# Mutating a minibinder against a Nitrospira SET domain protein

## The starting design

The starting design is a minibinder of 67 residues, with a short N-terminal strand and two helices. It sits against a SET domain-containing protein from Nitrospira, whose sequence here may represent just one domain.

Target sequence: MEVKTSVIEGRGLYTKVPLRPRQKIGEYEGERISQREGRRRAKIQKWIAIVEVNNGKSIDGAEETTGFRFINHSCTPNTFMRIIGERAEFYALHPIKAGTELTLDYGDSHHNGELACTCGSRKCRKFL

Starting binder sequence: QRMAFFYYDSKKELQKQKRRLEREAKRVKARLKNTTDEKTRKELMEYLTWLRYYIEVLDEMLEEKNA

Co-folded model of the target and the binder:
Amino acid sequence: MEVKTSVIEGRGLYTKVPLRPRQKIGEYEGERISQREGRRRAKIQKWIAIVEVNNGKSIDGAEETTGFRFINHSCTPNTFMRIIGERAEFYALHPIKAGTELTLDYGDSHHNGELACTCGSRKCRKFL
Amino acid sequence: QRMAFFYYDSKKELQKQKRRLEREAKRVKARLKNTTDEKTRKELMEYLTWLRYYIEVLDEMLEEKNA
Repeated sequence: MEVKTSVIEGRGLYTKVPLRPRQKIGEYEGERISQREGRRRAKIQKWIAIVEVNNGKSIDGAEETTGFRFINHSCTPNTFMRIIGERAEFYALHPIKAGTELTLDYGDSHHNGELACTCGSRKCRKFL
Repeated sequence: QRMAFFYYDSKKELQKQKRRLEREAKRVKARLKNTTDEKTRKELMEYLTWLRYYIEVLDEMLEEKNA
């Protein structure tokens, strides 16, 4: 995987190799903290890279080196995430060509239908 | 980039997502019957393909929760 300039926003995460549907891409790495601490940090930090997992825990990826903290949102993502216990795993949704930017639907943490989405997807929900 | 990930994979939420995507797939199929522009057809076919992949993933997740 490679982090470089995104056509969506800022930097993005790209695959160097083709990916098959449902192929595991990797896991979110980072500091293991409580969900409460994660939410406290999210109120303070300018750049947030926190994933909530099960059992009241979160993973803070501010210092992770795999590049998943740079994955951008799309309303039509090419990846999905599974929460398995206290782990977060990323998978390819469909076939992905080498050199493609990886994207994820961030879920409820973004919008509740009140703001325009800027993800650039042709099938963008348009109101988030 | 400013994001906090809140992932939500309850059975109820997965069912809600699946129903939404299935309704969208029906709408896209209906549009394809009446669309002749090749660029528009290609875009609709790509979107339908994406919908089918995601619905399949949701089916698998739901089956795991029913096991």

All structures and binding effects described here are computed estimates, presumably reasonable but never measured.

The binder holds two patches. At its N-terminal end, M3 forms a backbone hydrogen bond with target I48, F5 rests against target V51 and Y106, and F6 lies against target R39 and E52. On its second helix, W50, Y53, Y54 and V57 gather around target L93, while E56 and E60 form salt bridges with target R22, and E64 with target R82.

Each variant is compared with the template, meaning the best design so far. Mutations always refer to the binder.

## R2M

Q: What does R2M do in the N-terminal loop?

A: The modelled interaction stays about the same, so the template stands. Arginine lies against target W47, whereas methionine meets target I48, A49, R69 and F70 as the binder repositions. Binder Q1 takes over at target W47 but loses its hydrogen bond to target R11, so gains and losses may cancel.

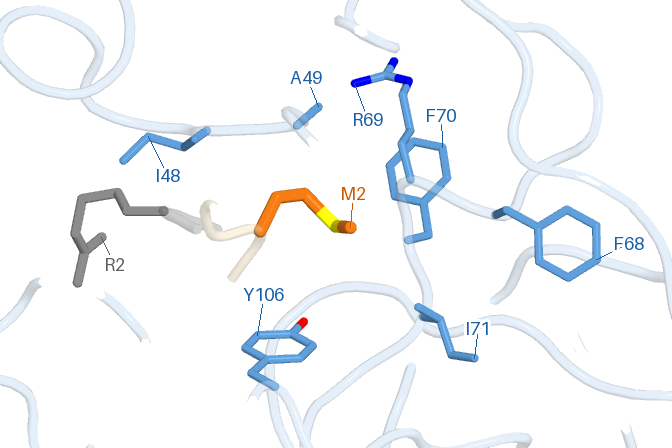
R2M near target I48, A49, R69 and F70, with the old binder overlaid on the new pose, the old side chain gray, the new orange and target residues blue. These views use one predicted model apiece and draw its polar contacts as dashes; the text follows the consensus of the predictions, so the two can differ.

## M3H

Q: How does M3H, just before the strand, fare?

A: Predicted binding hardly changes, and the template is kept. Methionine has a backbone bond to target I48 and touches target R69 and Y106; histidine only grazes the surface. The contacts do not explain why this costs so little.

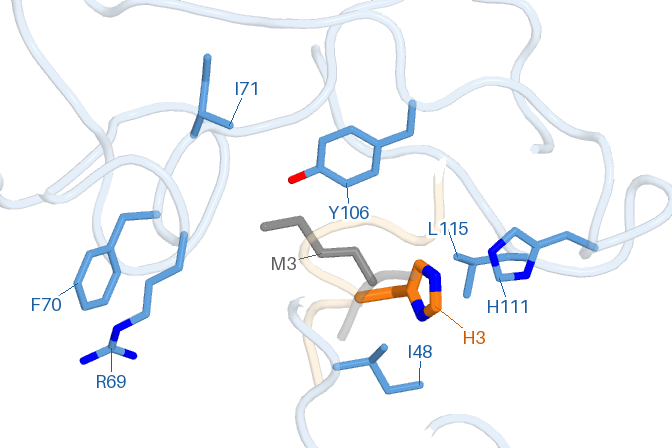
M3H beside target I48, R69, Y106 and L115.

## M3Q/Y7F/D9Y/E64N

Q: What follows from M3Q/Y7F/D9Y/E64N, in the loops flanking the strand and in the second helix?

A: The modelled interaction gets weaker, and the variant is dropped. Q3 hydrogen-bonds to the backbone of target R69 but lacks the backbone pairing with target I48. F7 leaves target M81 for E52 and D108, and Y9 meets target G107. Shorter, neutral N64 cannot keep the salt bridge to target R82, one plausible cost among these simultaneous changes.

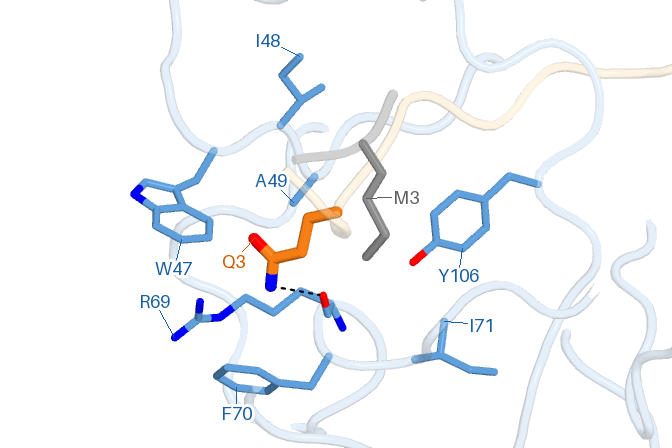
M3Q among target W47, I48, R69 and Y106.

## A4V/F5M/Y54R/E64N

Q: How does A4V/F5M/Y54R/E64N, divided between the strand and second helix, compare?

A: It weakens the modelled interaction and is set aside. V4 gains backbone bonds to target I48 and A49, but M5 leaves target V51 and Y106 for I48 and H111. R54 gives up tyrosine's close fit against target L93, and N64 loses the bridge to target R82. These losses may outweigh the added strand pairing.

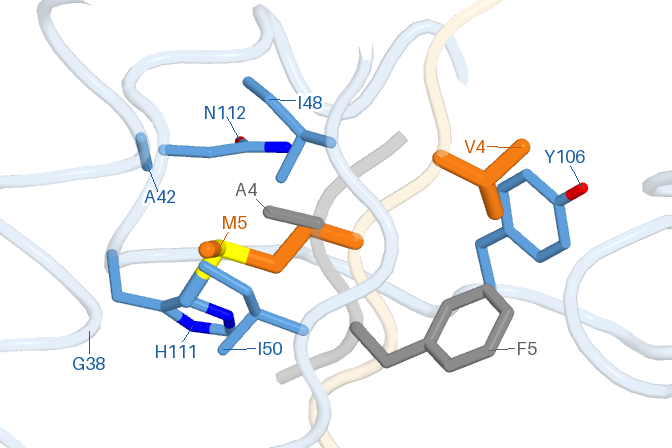
F5M and A4V near target I48, I50, Y106 and H111.

## R2K

Q: What happens with R2K, which keeps the loop's positive charge?

A: There is no real change in predicted binding, and R2 stays. Lysine only brushes the target, while binder Q1 fills in against target W47. Arginine's contact there appears replaceable.

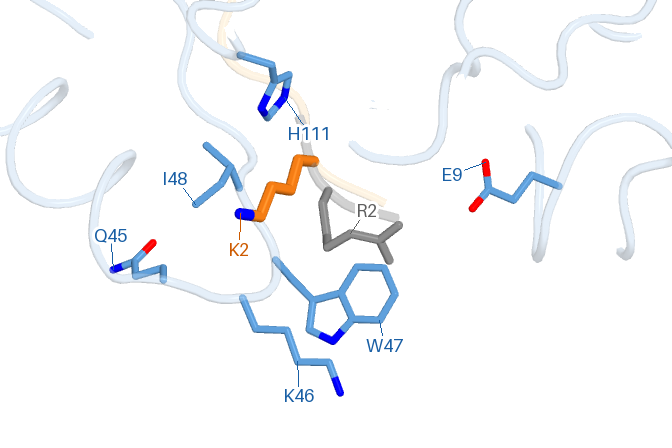
R2K near target K46, W47, I48 and H111.

## F5S/E43D/E60Q/E64Q

Q: What comes of F5S/E43D/E60Q/E64Q, changing a strand ring and acids on the second helix?

A: The modelled interaction weakens, so none is carried forward. The binder settles differently, and little S5 touches target E52 instead of V51 and Y106. D43 no longer reaches target R122, while Q60 and Q64 reduce the salt bridges with target R22 and R82 to neutral hydrogen bonds. Lost hydrophobic contact and lost charge pairing could both contribute.

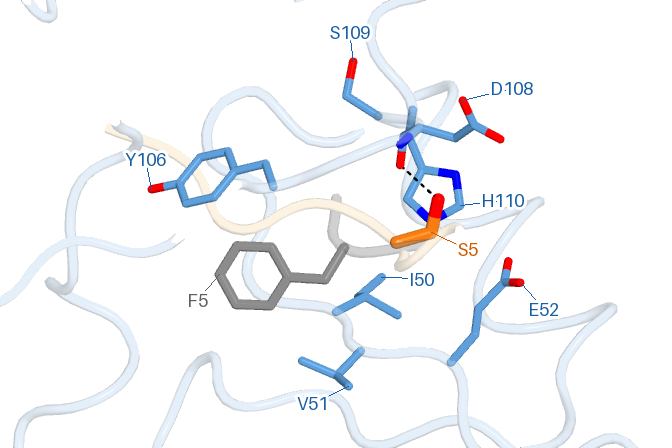
F5S near target V51, E52 and Y106.

## Y47F

Q: What is the effect of Y47F on the second helix?

A: Predicted binding holds level, leaving the template unchanged. Both rings lie against target K123, suggesting that the tyrosine hydroxyl adds little.

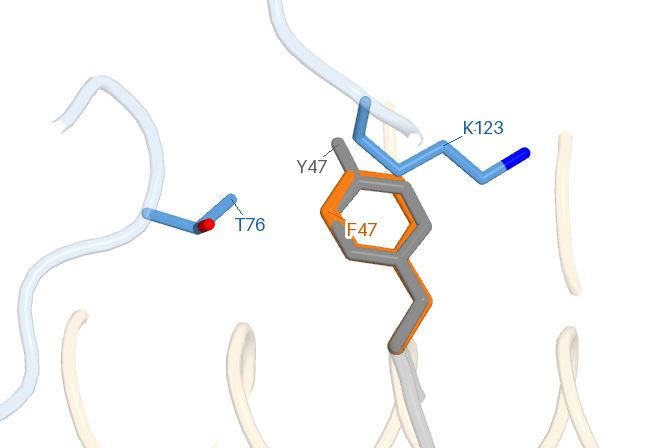
Y47F beside target T76 and K123.

## R2I

Q: How does R2I, a branched hydrophobic residue in the first loop, fare?

A: The modelled interaction is much as before, and the mutation is not kept. Isoleucine only skims target W47 and R69. With methionine and lysine also tolerated, this position seems to contribute little in the current template.

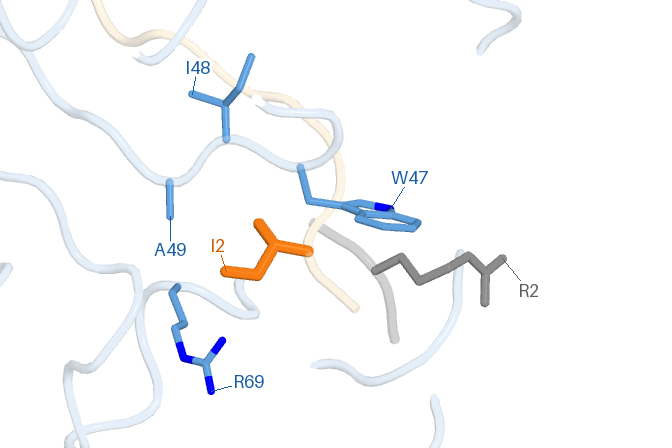
R2I near target W47 and R69, with the old binder overlaid on the new pose.

## F6W

Q: What does F6W, a larger ring on the strand, do?

A: It leaves predicted binding essentially unchanged, so F6 remains. Tryptophan abandons target R39 and E52 for the more hydrophobic V51, M81, L104 and Y106, and binder Y8 meets target I83. The contacts leave it unclear why this brings no advantage.

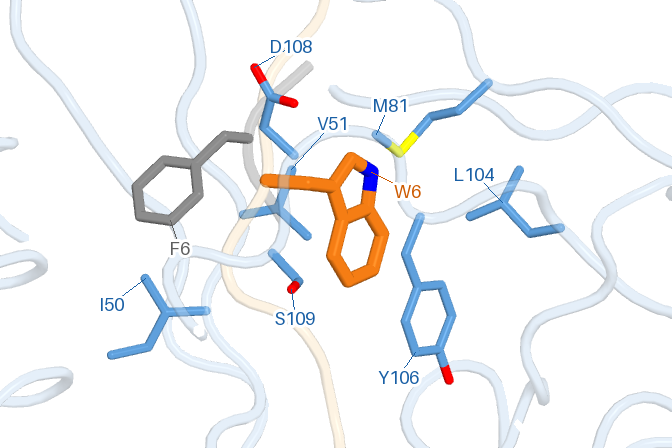
F6W among target V51, M81, L104 and Y106.

## R2H/F5Y/W50N/Y53E

Q: What results from R2H/F5Y/W50N/Y53E, spanning the N-terminal end and second helix?

A: The modelled interaction gets weaker, and the template stays. H2 moves to target F70, and Y5 retains target Y106 but not V51. N50 touches target H94, losing tryptophan's fit against target T76, P77 and L93 and its hydrogen bond to P77. E53 trades its contacts around target P21 and P95 for a salt bridge to target R22. Small polar groups probably cannot replace these broad rings, though no mutation is isolated.

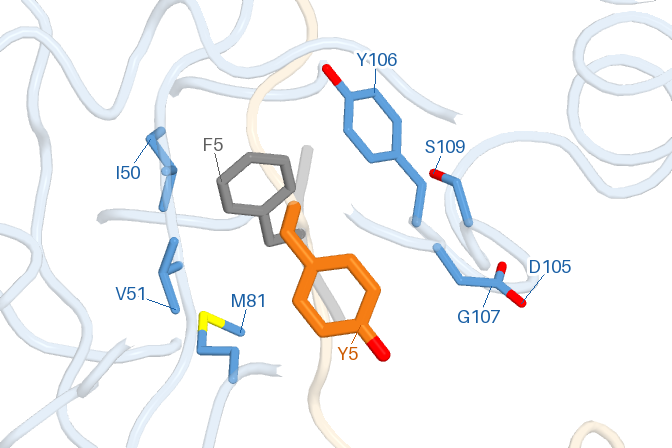
F5Y near target V51, M81 and Y106.

## F5W/Y7E/Y8H/E43R

Q: How does F5W/Y7E/Y8H/E43R, in the strand, following loop and second helix, compare?

A: Predicted binding comes out about even, and the set is not adopted. W5 adds target Y28, I71 and F90 to its neighbors and hydrogen-bonds to target Y106. E7 touches target M81 and I83, and H8 meets target D108. However, R43 replaces a salt bridge with a positive charge beside target R122, so repulsion may offset gains elsewhere.

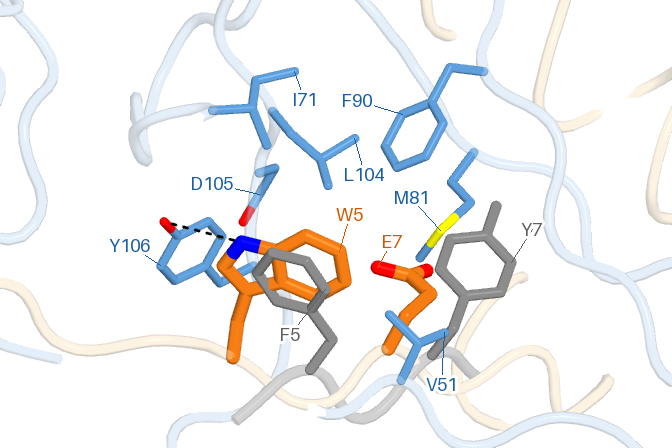
F5W and Y7E with target V51, I71, M81, F90 and Y106.

## Q1V/F5R/F6K/Y53V

Q: What happens with Q1V/F5R/F6K/Y53V, at the N-terminus, strand and second helix?

A: A weaker modelled interaction results, and the variant is discarded. V1 exchanges hydrogen bonds to target E9 and R11 for contact with target Y106. R5 hydrogen-bonds to target R69, I71 and Y106 but leaves target V51. K6 brings positive charge near target R39, and V53 keeps only target L93. Repulsion and reduced hydrophobic coverage are both plausible causes.

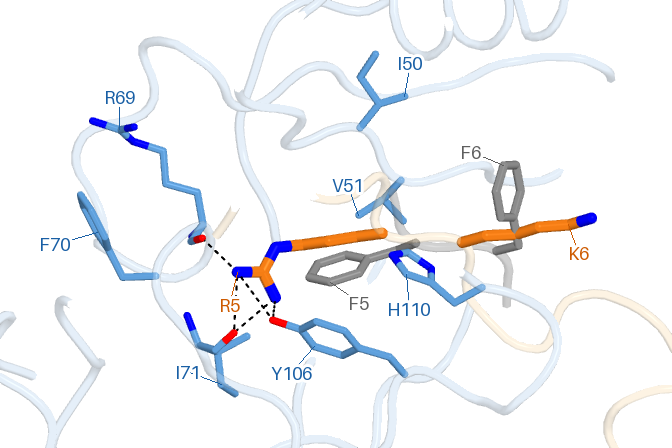
F5R and F6K near target V51, R69, I71, Y106 and H110.

## F6Y

Q: What does F6Y, adding a hydroxyl on the strand, change?

A: Very little in the modelled interaction, so the template remains. Tyrosine keeps target E52 but loses R39, and binder Y8 picks up target D108. The hydroxyl finds no evident partner.

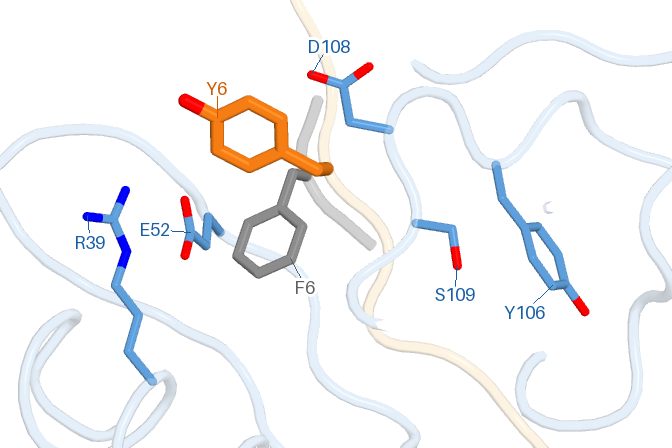
F6Y beside target R39, E52 and Y106.

## F6T

Q: How does F6T, a smaller side chain on the strand, fare?

A: Predicted binding is again similar, and threonine is not kept. It makes only glancing contact with target E52 and Y106, while binder Q1 gains a backbone bond to target I48. Position 6 apparently does not require a ring.

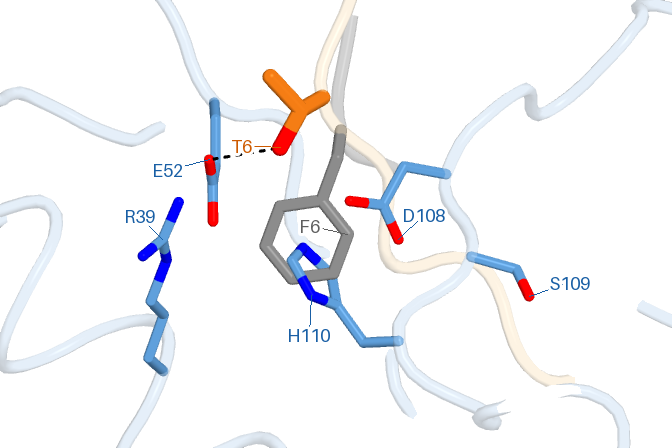
F6T near target R39, E52 and H110.

## Y7E

Q: What does Y7E do alone, in the loop after the strand?

A: The modelled interaction gets stronger, and this variant becomes the template. Tyrosine lies against target M81; glutamate instead forms a salt bridge with target R39 and hydrogen-bonds through its backbone to target E52. Binder Q1 also pairs with target I48, and binder R2 bonds to the backbones of target A42 and Q45. Charge pairing may help anchor this segment. The earlier variant containing E7 lacks that bridge, so its neighbors seem to matter.

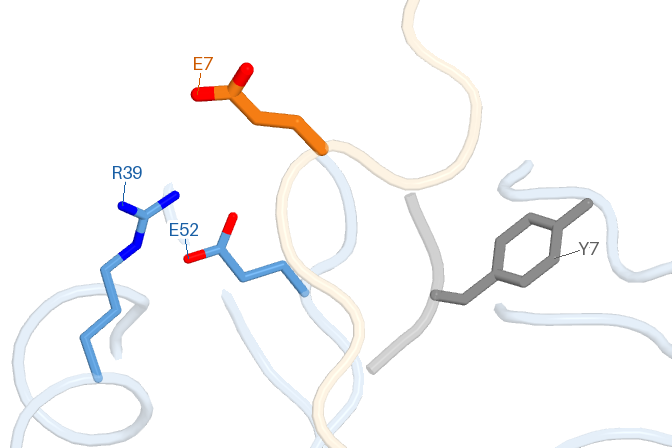
Y7E with target R39 and E52, the old binder overlaid on the new pose.

## D9Q

Q: What follows when D9Q is added in the same loop?

A: The modelled interaction gets weaker, so the Y7E template stays. Aspartate touches target I83 in this template, whereas glutamine has no lasting partner. Binder A4 and F5 gain contacts, but the new hydrogen bonds from binder Q1 and R2 disappear. The cost may lie in that rearrangement.

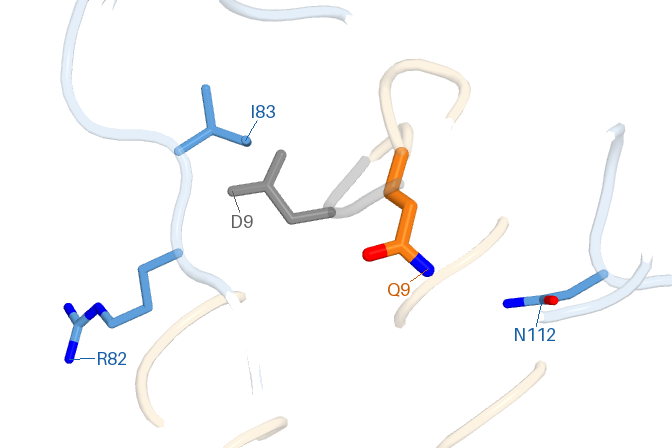
D9Q near target R82, I83 and N112.

## A4M/F6I/D9Q/T40E

Q: How does A4M/F6I/D9Q/T40E, across the strand, loop and second helix, compare?

A: This strengthens the modelled interaction, giving a new template. The binder adopts a different pose. Where A4 has a backbone bond to target H110, M4 pairs with the backbone of target I48, A49 and I50 and nestles against target Y28, A49 and Y106. I6 leaves the surface around target R39, pairs with the backbone of target I50 and E52, and touches target V51 and Y106.

Q9 loses target I83, and position 40 stays off the interface. Since D9Q alone weakens predicted binding, the better strand pairing is the likeliest explanation, but neither strand mutation can claim individual credit.

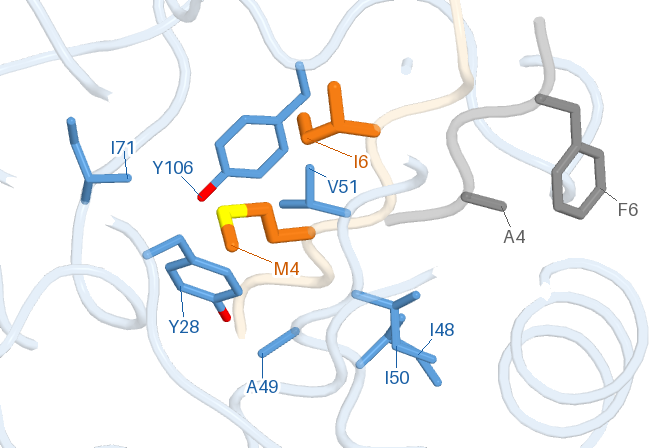
F6I and A4M along target I48, A49, I50, V51 and Y106, with the old binder overlaid on the new pose.

## Q17T

Q: What does Q17T do on the first helix?

A: Predicted binding is practically unaffected, and Q17 is retained. Glutamine only grazes target D105 and threonine makes no persistent contact, so there is probably little to lose.

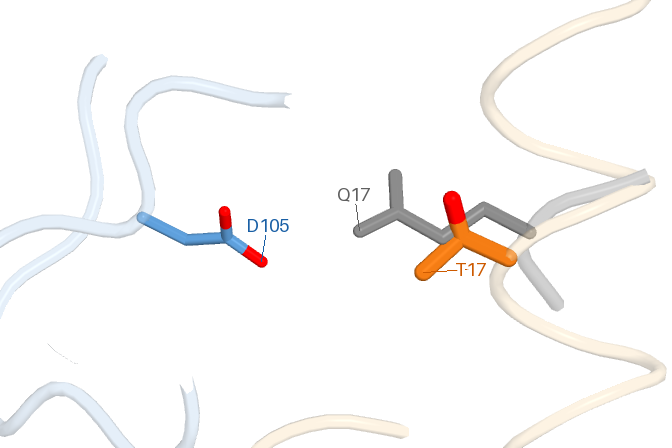
Q17T near target D105.

## The resulting design

The best design carries A4M/F6I/Y7E/D9Q/T40E. Its modelled interaction is far stronger than the starting design's, and the interface is confidently predicted.

Final binder sequence: QRMMFIEYQSKKELQKQKRRLEREAKRVKARLKNTTDEKERKELMEYLTWLRYYIEVLDEMLEEKNA

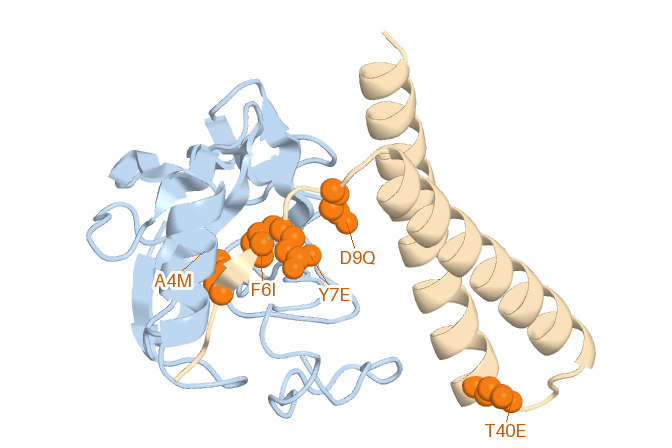
The final complex, with the target pale blue, the binder pale orange and side chains that differ from the start as orange spheres.

## What this target wants

The predictions favor a binder strand paired with the target's backbone from I48 to E52. Hydrophobic side chains suit positions 4 and 6, where methionine and isoleucine meet target Y28, A49, V51 and Y106. A large ring suits position 5, with F5 finally lying against target R39, A42, I48 and I50. Glutamate at position 7 helps predicted binding, although its salt bridge is not among the final contacts.

On the second helix, the predictions favor keeping aromatic W50, Y53 and Y54 and hydrophobic V57 around target L93, with M61 against target F80. Long acidic side chains at 56, 60 and 64 complement target R22 and R82. The evidence here is less direct, coming from retained contacts and combined mutations.

The predictions argue against shrinking the helix's rings, neutralizing its arginine-facing acids, placing positive charge beside target arginines, or making D9Q alone. Substitutions at positions 2 and 17, and removal of the binder's Y47 hydroxyl, make little modelled difference in the templates where they are tried.